Target, bacterial ribosome-binding factor A: MKPFRLERVAEVVRRVVSQTILFELNDPRIRNVTVTRAEVSPDLQHAKVYVSIMGSEQEQRECLEALRRARGYIQQQLGKQLTTRYIPALQFLIDKGVKNSLEVAAILRREQEAQAKSAATTPPAASEAVPGAGRSEDADSEEGTSPPSSP

Starting binder, a 91-residue minibinder: QSEEEQVAKAFSNIDLVLDPEEIEEKQAEKLEETLENALKRYKKLSEKEKKSIKELLKEIKKKLKRLEKKSEGKVKDMLKNLIKMIEDALQ

Computed backbone of the complex, before any changes:
């Protein structure tokens, strides 16, 4: 198995699962779902799909159970997009946010790379807004936010 | 967990999926609901937080225009409305 393929498969898993959730599933319990990342095992036989679900705890539980019931359909859609020998078995997990620092770092890295192509997602300054950004200080530039309308 | 992170992830997820060749009316309704919810949350962010997400919204807009060009009838109109919502949010 080629080394880049693991990351490539994980990206396809995230994209296909997101597409299926957004476009293909009709269960009303499946709503307000964001696939934040996917982790694929080295043998490509398993994938953890982390989701963020906006809603009450009950709504989140119901959504997660509905996703689990739809797993077979989602795996079928995944098989249409992957050329791998195995279609990963999906496990849906709630993204609890405590792990967000790694995901934010990934978003920022993609933003740096994408600045060569103009795709930005998260500002570099989001982390340390307190001293120079006591919110108004976040307008340290052309964004002109806090001193925003300040001419 | 932060609201900025959640909103950024929501738009990143939308951006990731918006390379479909076509979209049905029911699916366009789900896209509309998802995008409206994300935009509501986006509008509550600080201007600094919004700045970090604006480029992603521009990419989503480009992809919606591709879908809109391939779409007909009510779906096309729904996509035009979504594009306008993003343009308004980028003001």
């Amino acid at each position: 198995m080629k080394p880049f393929r693991l990351e490539r498969v994980a990206e396809v898993v995230r994209r296909v699962v997101s597409q299926t959730i957004l476009f293909e599933l009709n269960d009303p319990r499946i709503r307000n779902v964001t696939v934040t990342r996917a982790e694929v095992s080295p043998d490509l036989q398993h994938a953890k799909v982390y989701v963020s679900i906006m809603g009450s705890e009950q709504e989140q539980r119901e959504c997660l159970e509905a996703l689990r019931r739809a797993r077979g359909y989602i795996q079928q859609q995944l098989g249409k997009q992957l050329t791998t020998r195995y279609i990963p078995a999906l496990q849906f997990l709630i993204d609890k946010g405590v792990k967000n620092s790694l995901e934010v770092a990934a978003i920022l890295r993609r933003e740096q790379e994408a600045q060569a192509k103009s795709a930005a997602t998260t500002p570099p300054a989001a982390s340390e807004a307190v001293p120079g950004a006591g919110r108004s200080e976040d307008a340290d530039s052309e964004e002109g936010t806090s001193p925003p309308s300040s001419p | 967990q932060s609201e900025e992170e959640q909103v950024a992830k929501a738009f990143s997820n939308i951006d990731l999926v918006l390379d479909p060749e076509e979209i049905e009316e029911k699916q366009a309704e789900k896209l509309e609901e998802t995008l409206e919810n994300a935009l509501k949350r986006y509008k509550k962010l600080s201007e600094k937080e919004k700045k970090s997400i604006k480029e992603l919204l521009k990419e989503i807009k480009k992809k919606l225009k591709r879908l809109e060009k391939k779409s007909e009838g009510k779906v096309k109109d729904m996509l035009k409305n979504l594009i306008k919502m993003i343009e308004d949010a980028l003001q």

The site spanned the target's helical residues R14, R15, S18, Q19, L22, F23 and E24, strand residues V33 to T36, and loop residues L25, N26, N32, M54 and D95. The binder faced it mainly with helices 1 and 2. All structures and binding effects here were computed, and none was measured. Each mutant was made from the incumbent, the best design so far, and compared with it. Residues belong to the binder unless marked as the target's.

With Q6T/P20V applied, predicted binding was enhanced, and the mutant became the incumbent. Position 6 in helix 1 only grazed target S52 before and after. In the loop, V20 brushed target Q19, where proline had made no steady contact. The pose shifted: D19 gained a backbone hydrogen bond to target Q19, and the binder's T34 left target L22. Removing proline may have freed the loop, though neither edit was tested alone.

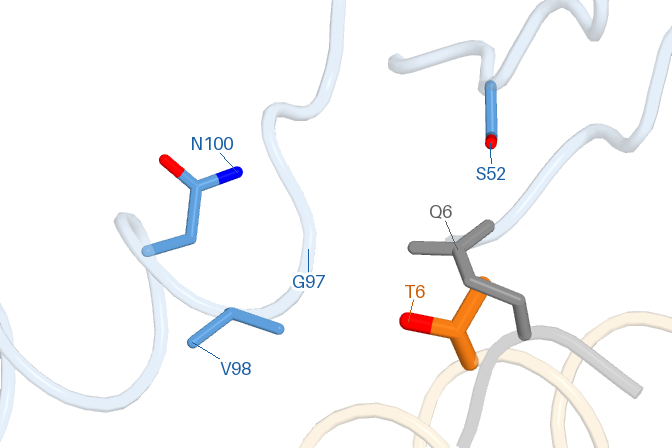
Q6T near target S52, G97, V98 and N100, with the old side chain gray, the new one orange and target residues blue. Only one of the repeated predictions is pictured each time, with dashes for its possible hydrogen bonds; a bond that most other predictions lack is treated as absent in the text.

For K26R/K30H, the prediction was that binding was sharply down. In helix 2, K26 and K30 had hydrogen-bonded to target N26, and K30 had also bonded to the backbone of target L25 and lain against L22. R26 merely brushed target N26, while H30 bonded to the target's L22 backbone. The binder's T34 returned to target L22, but V17 and D19 lost their backbone bonds to target Q19. Histidine probably lacked lysine's reach.

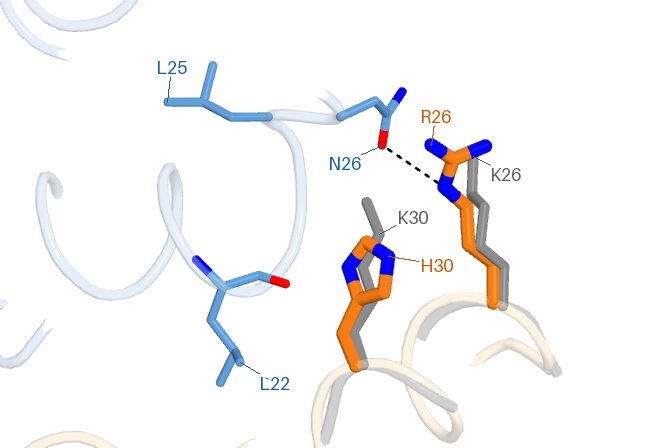
K30H and K26R with target L22, L25 and N26, the old binder overlaid on the new pose.

Taken together, V17E/R41M appeared to disfavor predicted binding strongly, leaving no reliable pose. V17 in helix 1 had nestled among target S18, Q19, L22 and F23, and R41 in helix 2 had rested on target M54. Burying a carboxylate beside leucine and phenylalanine is costly, which made V17E the likelier cause.

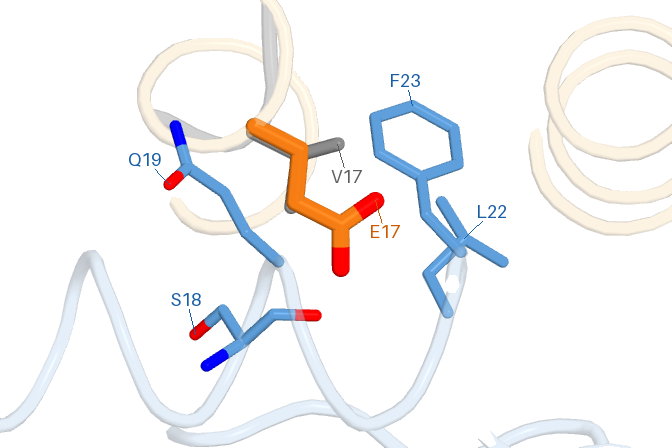
V17E overlaid on the earlier pose, with target S18, Q19, L22 and F23.

N13W/V20A was predicted to be highly unfavorable for binding, and the binder could not be placed with confidence. N13 in helix 1 had hydrogen-bonded to target S18 and the target's V35 backbone while touching target T34. Tryptophan was probably too bulky to preserve that arrangement. V20 had only skimmed target Q19.

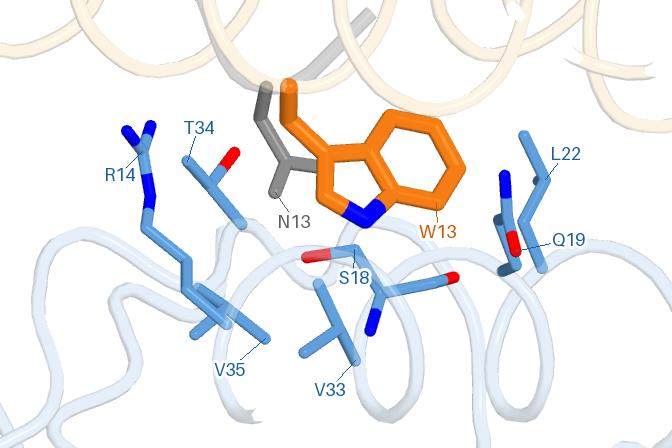
N13W overlaid on the earlier pose, among target R14, S18, Q19, L22 and V33 to V35.

The E3L/E5T variant was predicted to bind about equally, so the incumbent stayed. Neither helix 1 glutamate had held a steady contact, nor did L3. In a shifted pose, T5 met target V104, T6 met target M54 and K9 met target I107. These added contacts brought no evident benefit.

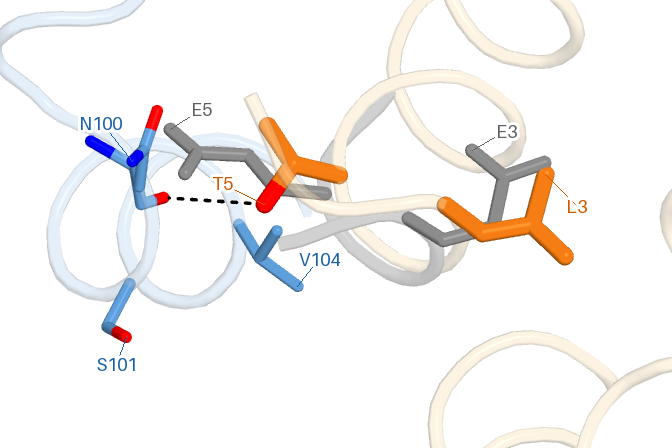
E5T and E3L near target N100, S101 and V104, the old binder overlaid on the new pose.

With K26Q/N37I applied, modelled binding was enhanced, and both edits were carried forward. These helix 2 positions gave up hydrogen bonds, K26 to target N26 and N37 to target N32. Q26 lightly touched target N26, and I37 lightly touched target N32 and M54. Isoleucine may have suited the nearby methionine, but such faint contacts did not explain the gain. The K26 bond, at least, seemed dispensable.

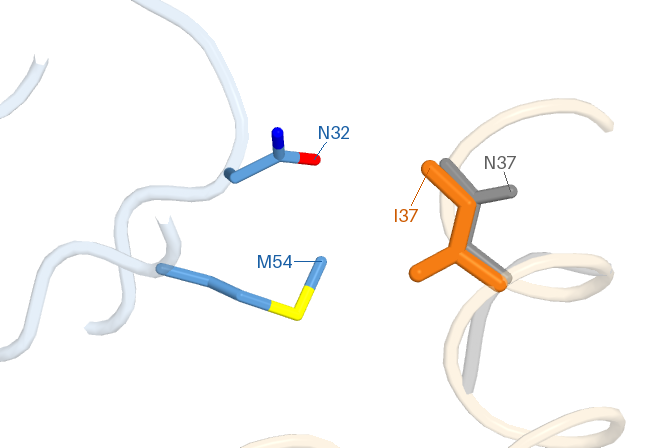
N37I beside target N32 and M54, the old binder overlaid on the new pose.

The computed call for L16T/R41Y was that binding was far down. L16 in helix 1 had lain along target R14 and R15. T16 kept target R15, hydrogen-bonded to R14 and made a backbone bond to Q19, while Y41 lost arginine's contact with target M54. As the pose moved, V20 reached target F23 and Q26 bonded to target N26, but K30 lost its packing and backbone bond with target F23. The new polar contacts apparently could not offset the losses.

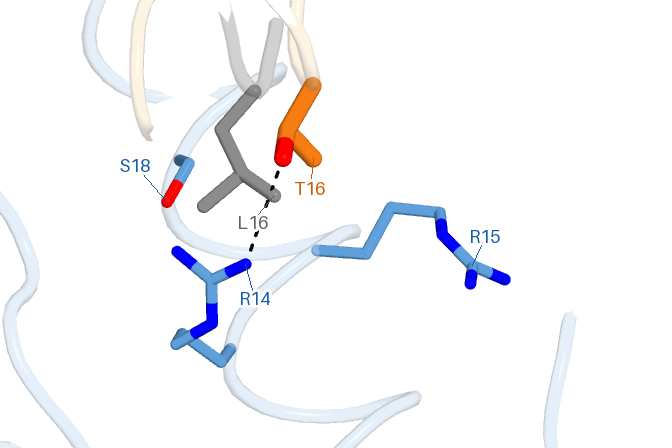
L16T with target R14, R15 and S18.

As a pair, E4F/K9R appeared to disfavor modelled binding. Position 4 in helix 1 had no steady partner either way. R9, like K9, lay against target T36 and formed a salt bridge with target D95. The pose shifted, but the contacts gave no clear reason for the decline.

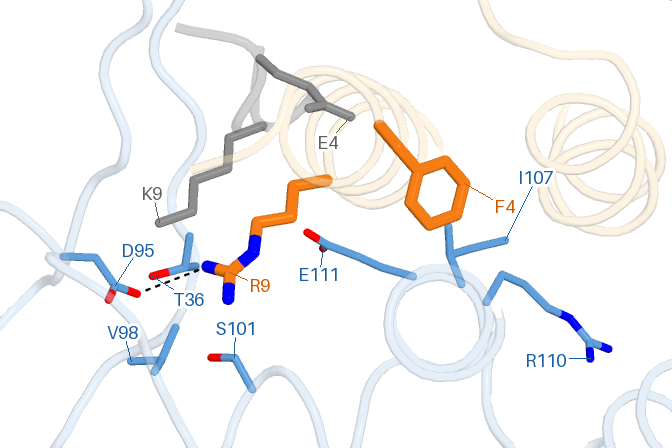
K9R and E4F with target T36, D95, V98, S101, I107, R110 and E111.

A10M/Q27M was predicted to be favorable for binding, and the mutant became the incumbent. A10 in helix 1 had scarcely reached target T34, whereas M10 settled against target M54. In helix 2, M27 kept glutamine's contact with target F23. Flexible, nonpolar methionine plausibly suited both hydrophobic partners, although the contributions were not separated.

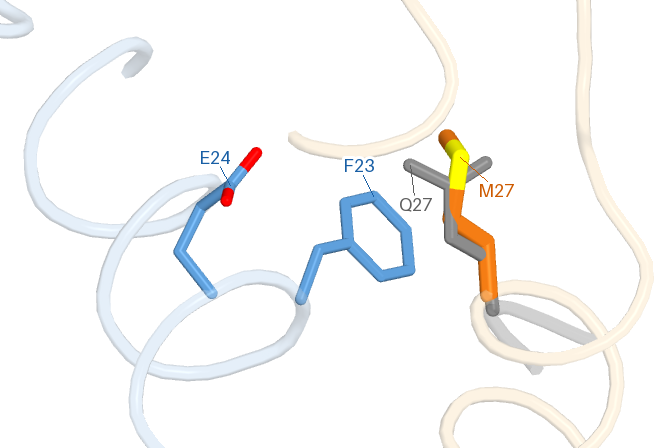
Q27M beside target F23 and E24.

The L16M/L31E variant was expected to bind far worse, and it had no dependable pose. L16 had covered target R14 and R15, and L31 in helix 2 had touched target F23. A charge against that aromatic ring was a plausible liability, but L16M may also have contributed.

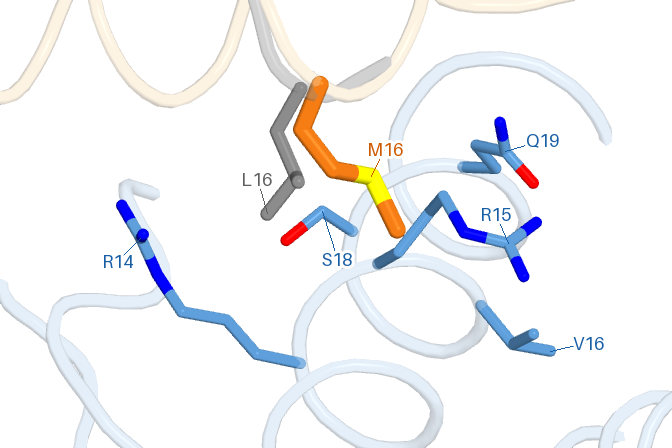
L16M overlaid on the earlier pose, with target R14, R15, V16, S18 and Q19.

With S12I/K48R applied, predicted binding was greatly reduced, and no convincing pose emerged. S12 in helix 1 had hydrogen-bonded to target R14, which isoleucine's larger, nonpolar side chain cannot do. K48 in helix 3 had made no steady contact, so suspicion fell mainly on S12I.

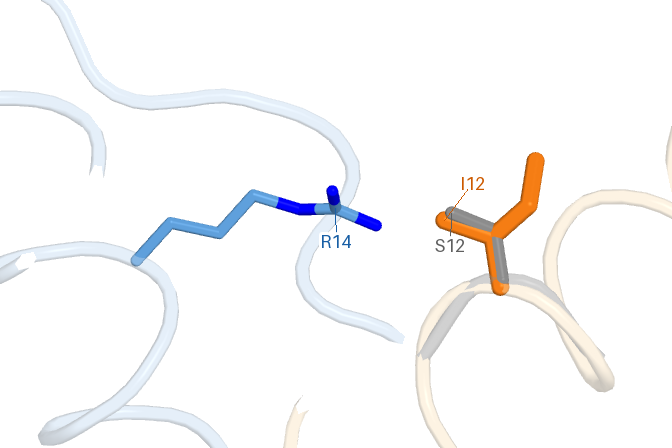
S12I overlaid on the earlier pose, beside target R14.

For E5R/V20E, the prediction was that binding was steeply down, with the pose left uncertain. E5 had lacked a steady partner, and V20 had barely reached target Q19. Charge reversal in helix 1 or added charge in the loop might have interfered, but the old contacts did not explain so large a loss.

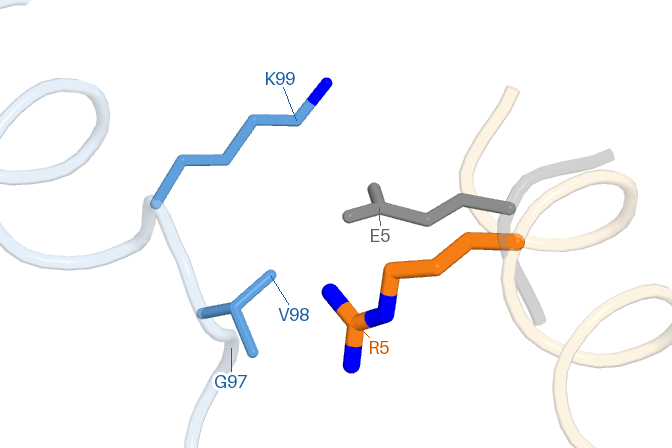
E5R overlaid on the earlier pose, near target G97, V98 and K99.

Taken together, E5I/L16M appeared to disfavor computed binding heavily. Unlike E5, I5 engaged target V98 and V104, and M16 still lay along target R14 and R15. K9 gained a salt bridge to target E103, but N13 lost its bond to the target's V35 backbone and D19 left target R15. Either edit may have disturbed the center of the interface.

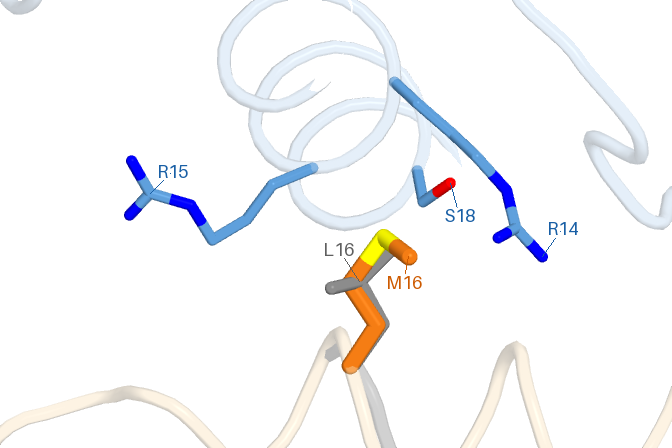
L16M with target R14, R15 and S18, the old binder overlaid on the new pose.

L16A/K30A was very unfavorable for predicted binding and yielded no trustworthy pose. Alanine was presumably too short to replace L16 against target R14 and R15. Nor could it reproduce K30's packing on target L22 or its hydrogen bonds to target N26 and the target's F23 backbone.

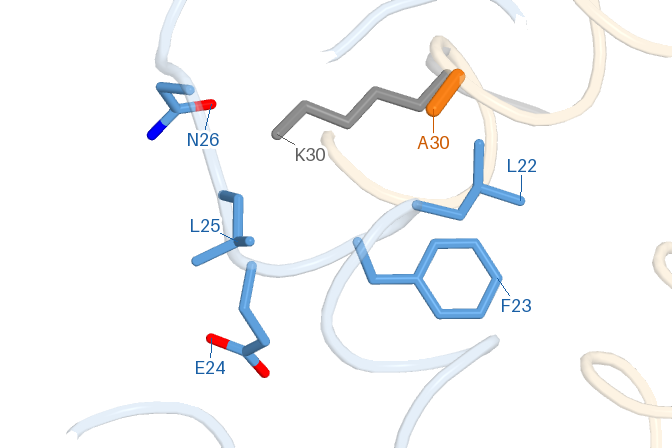
K30A overlaid on the earlier pose, with target L22, F23, E24, L25 and N26.

The K9A/N13A variant was predicted to bind worse. K9's packing on target T36 dwindled to faint contact with target R14, T34 and T36. A13 only skimmed target R14, T34 and V35, without asparagine's hydrogen bonds. The pose survived, but probably with a looser hold on the target's strand.

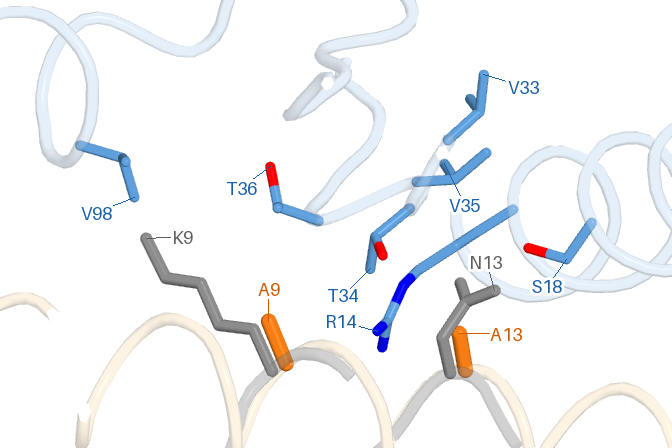
N13A and K9A with target R14, S18, V33 to T36 and V98.

The best design carried Q6T/A10M/P20V/K26Q/Q27M/N37I. It was predicted to bind far better than the start, with a confidently modelled interface.

Final binder: QSEEETVAKMFSNIDLVLDVEEIEEQMAEKLEETLEIALKRYKKLSEKEKKSIKELLKEIKKKLKRLEKKSEGKVKDMLKNLIKMIEDALQ

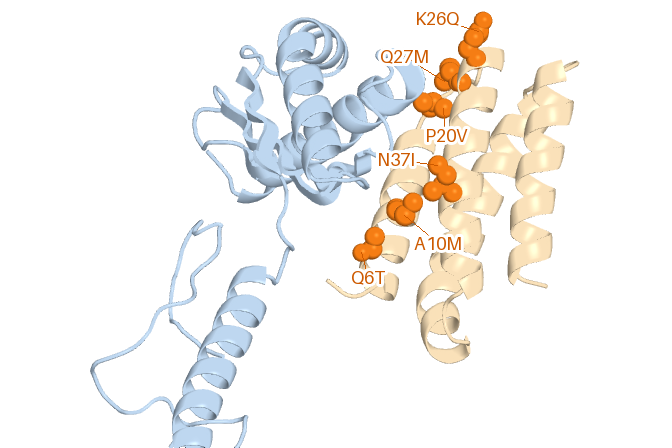
The final complex, target pale blue and binder pale orange, with side chains that differ from the start as orange spheres.

Because edits came in pairs, preferences at single positions remained inferences. The predictions favored nonpolar side chains on the target's hydrophobic patches: V17, M27 and L31 around target F23, and M10 and I37 on target M54, alongside R41. They favored small hydrogen-bonding residues at the center, S12 for target R14 and N13 for target S18 and the V35 backbone. Long lysines suited position 9, over target T36, and position 30, reaching across target L22 to F23 and N26. The loop, carrying V20, presented D19's backbone to target Q19. Leucine was preferred at 16, against target R14 and R15, since every mutant replacing it fared far worse in prediction.

The predictions argued against acidic residues at 17, 20 or 31, bulk at 12 or 13, shorter side chains at 9 or 30, and replacing R41. Extra contacts from position 5 offered no predicted advantage.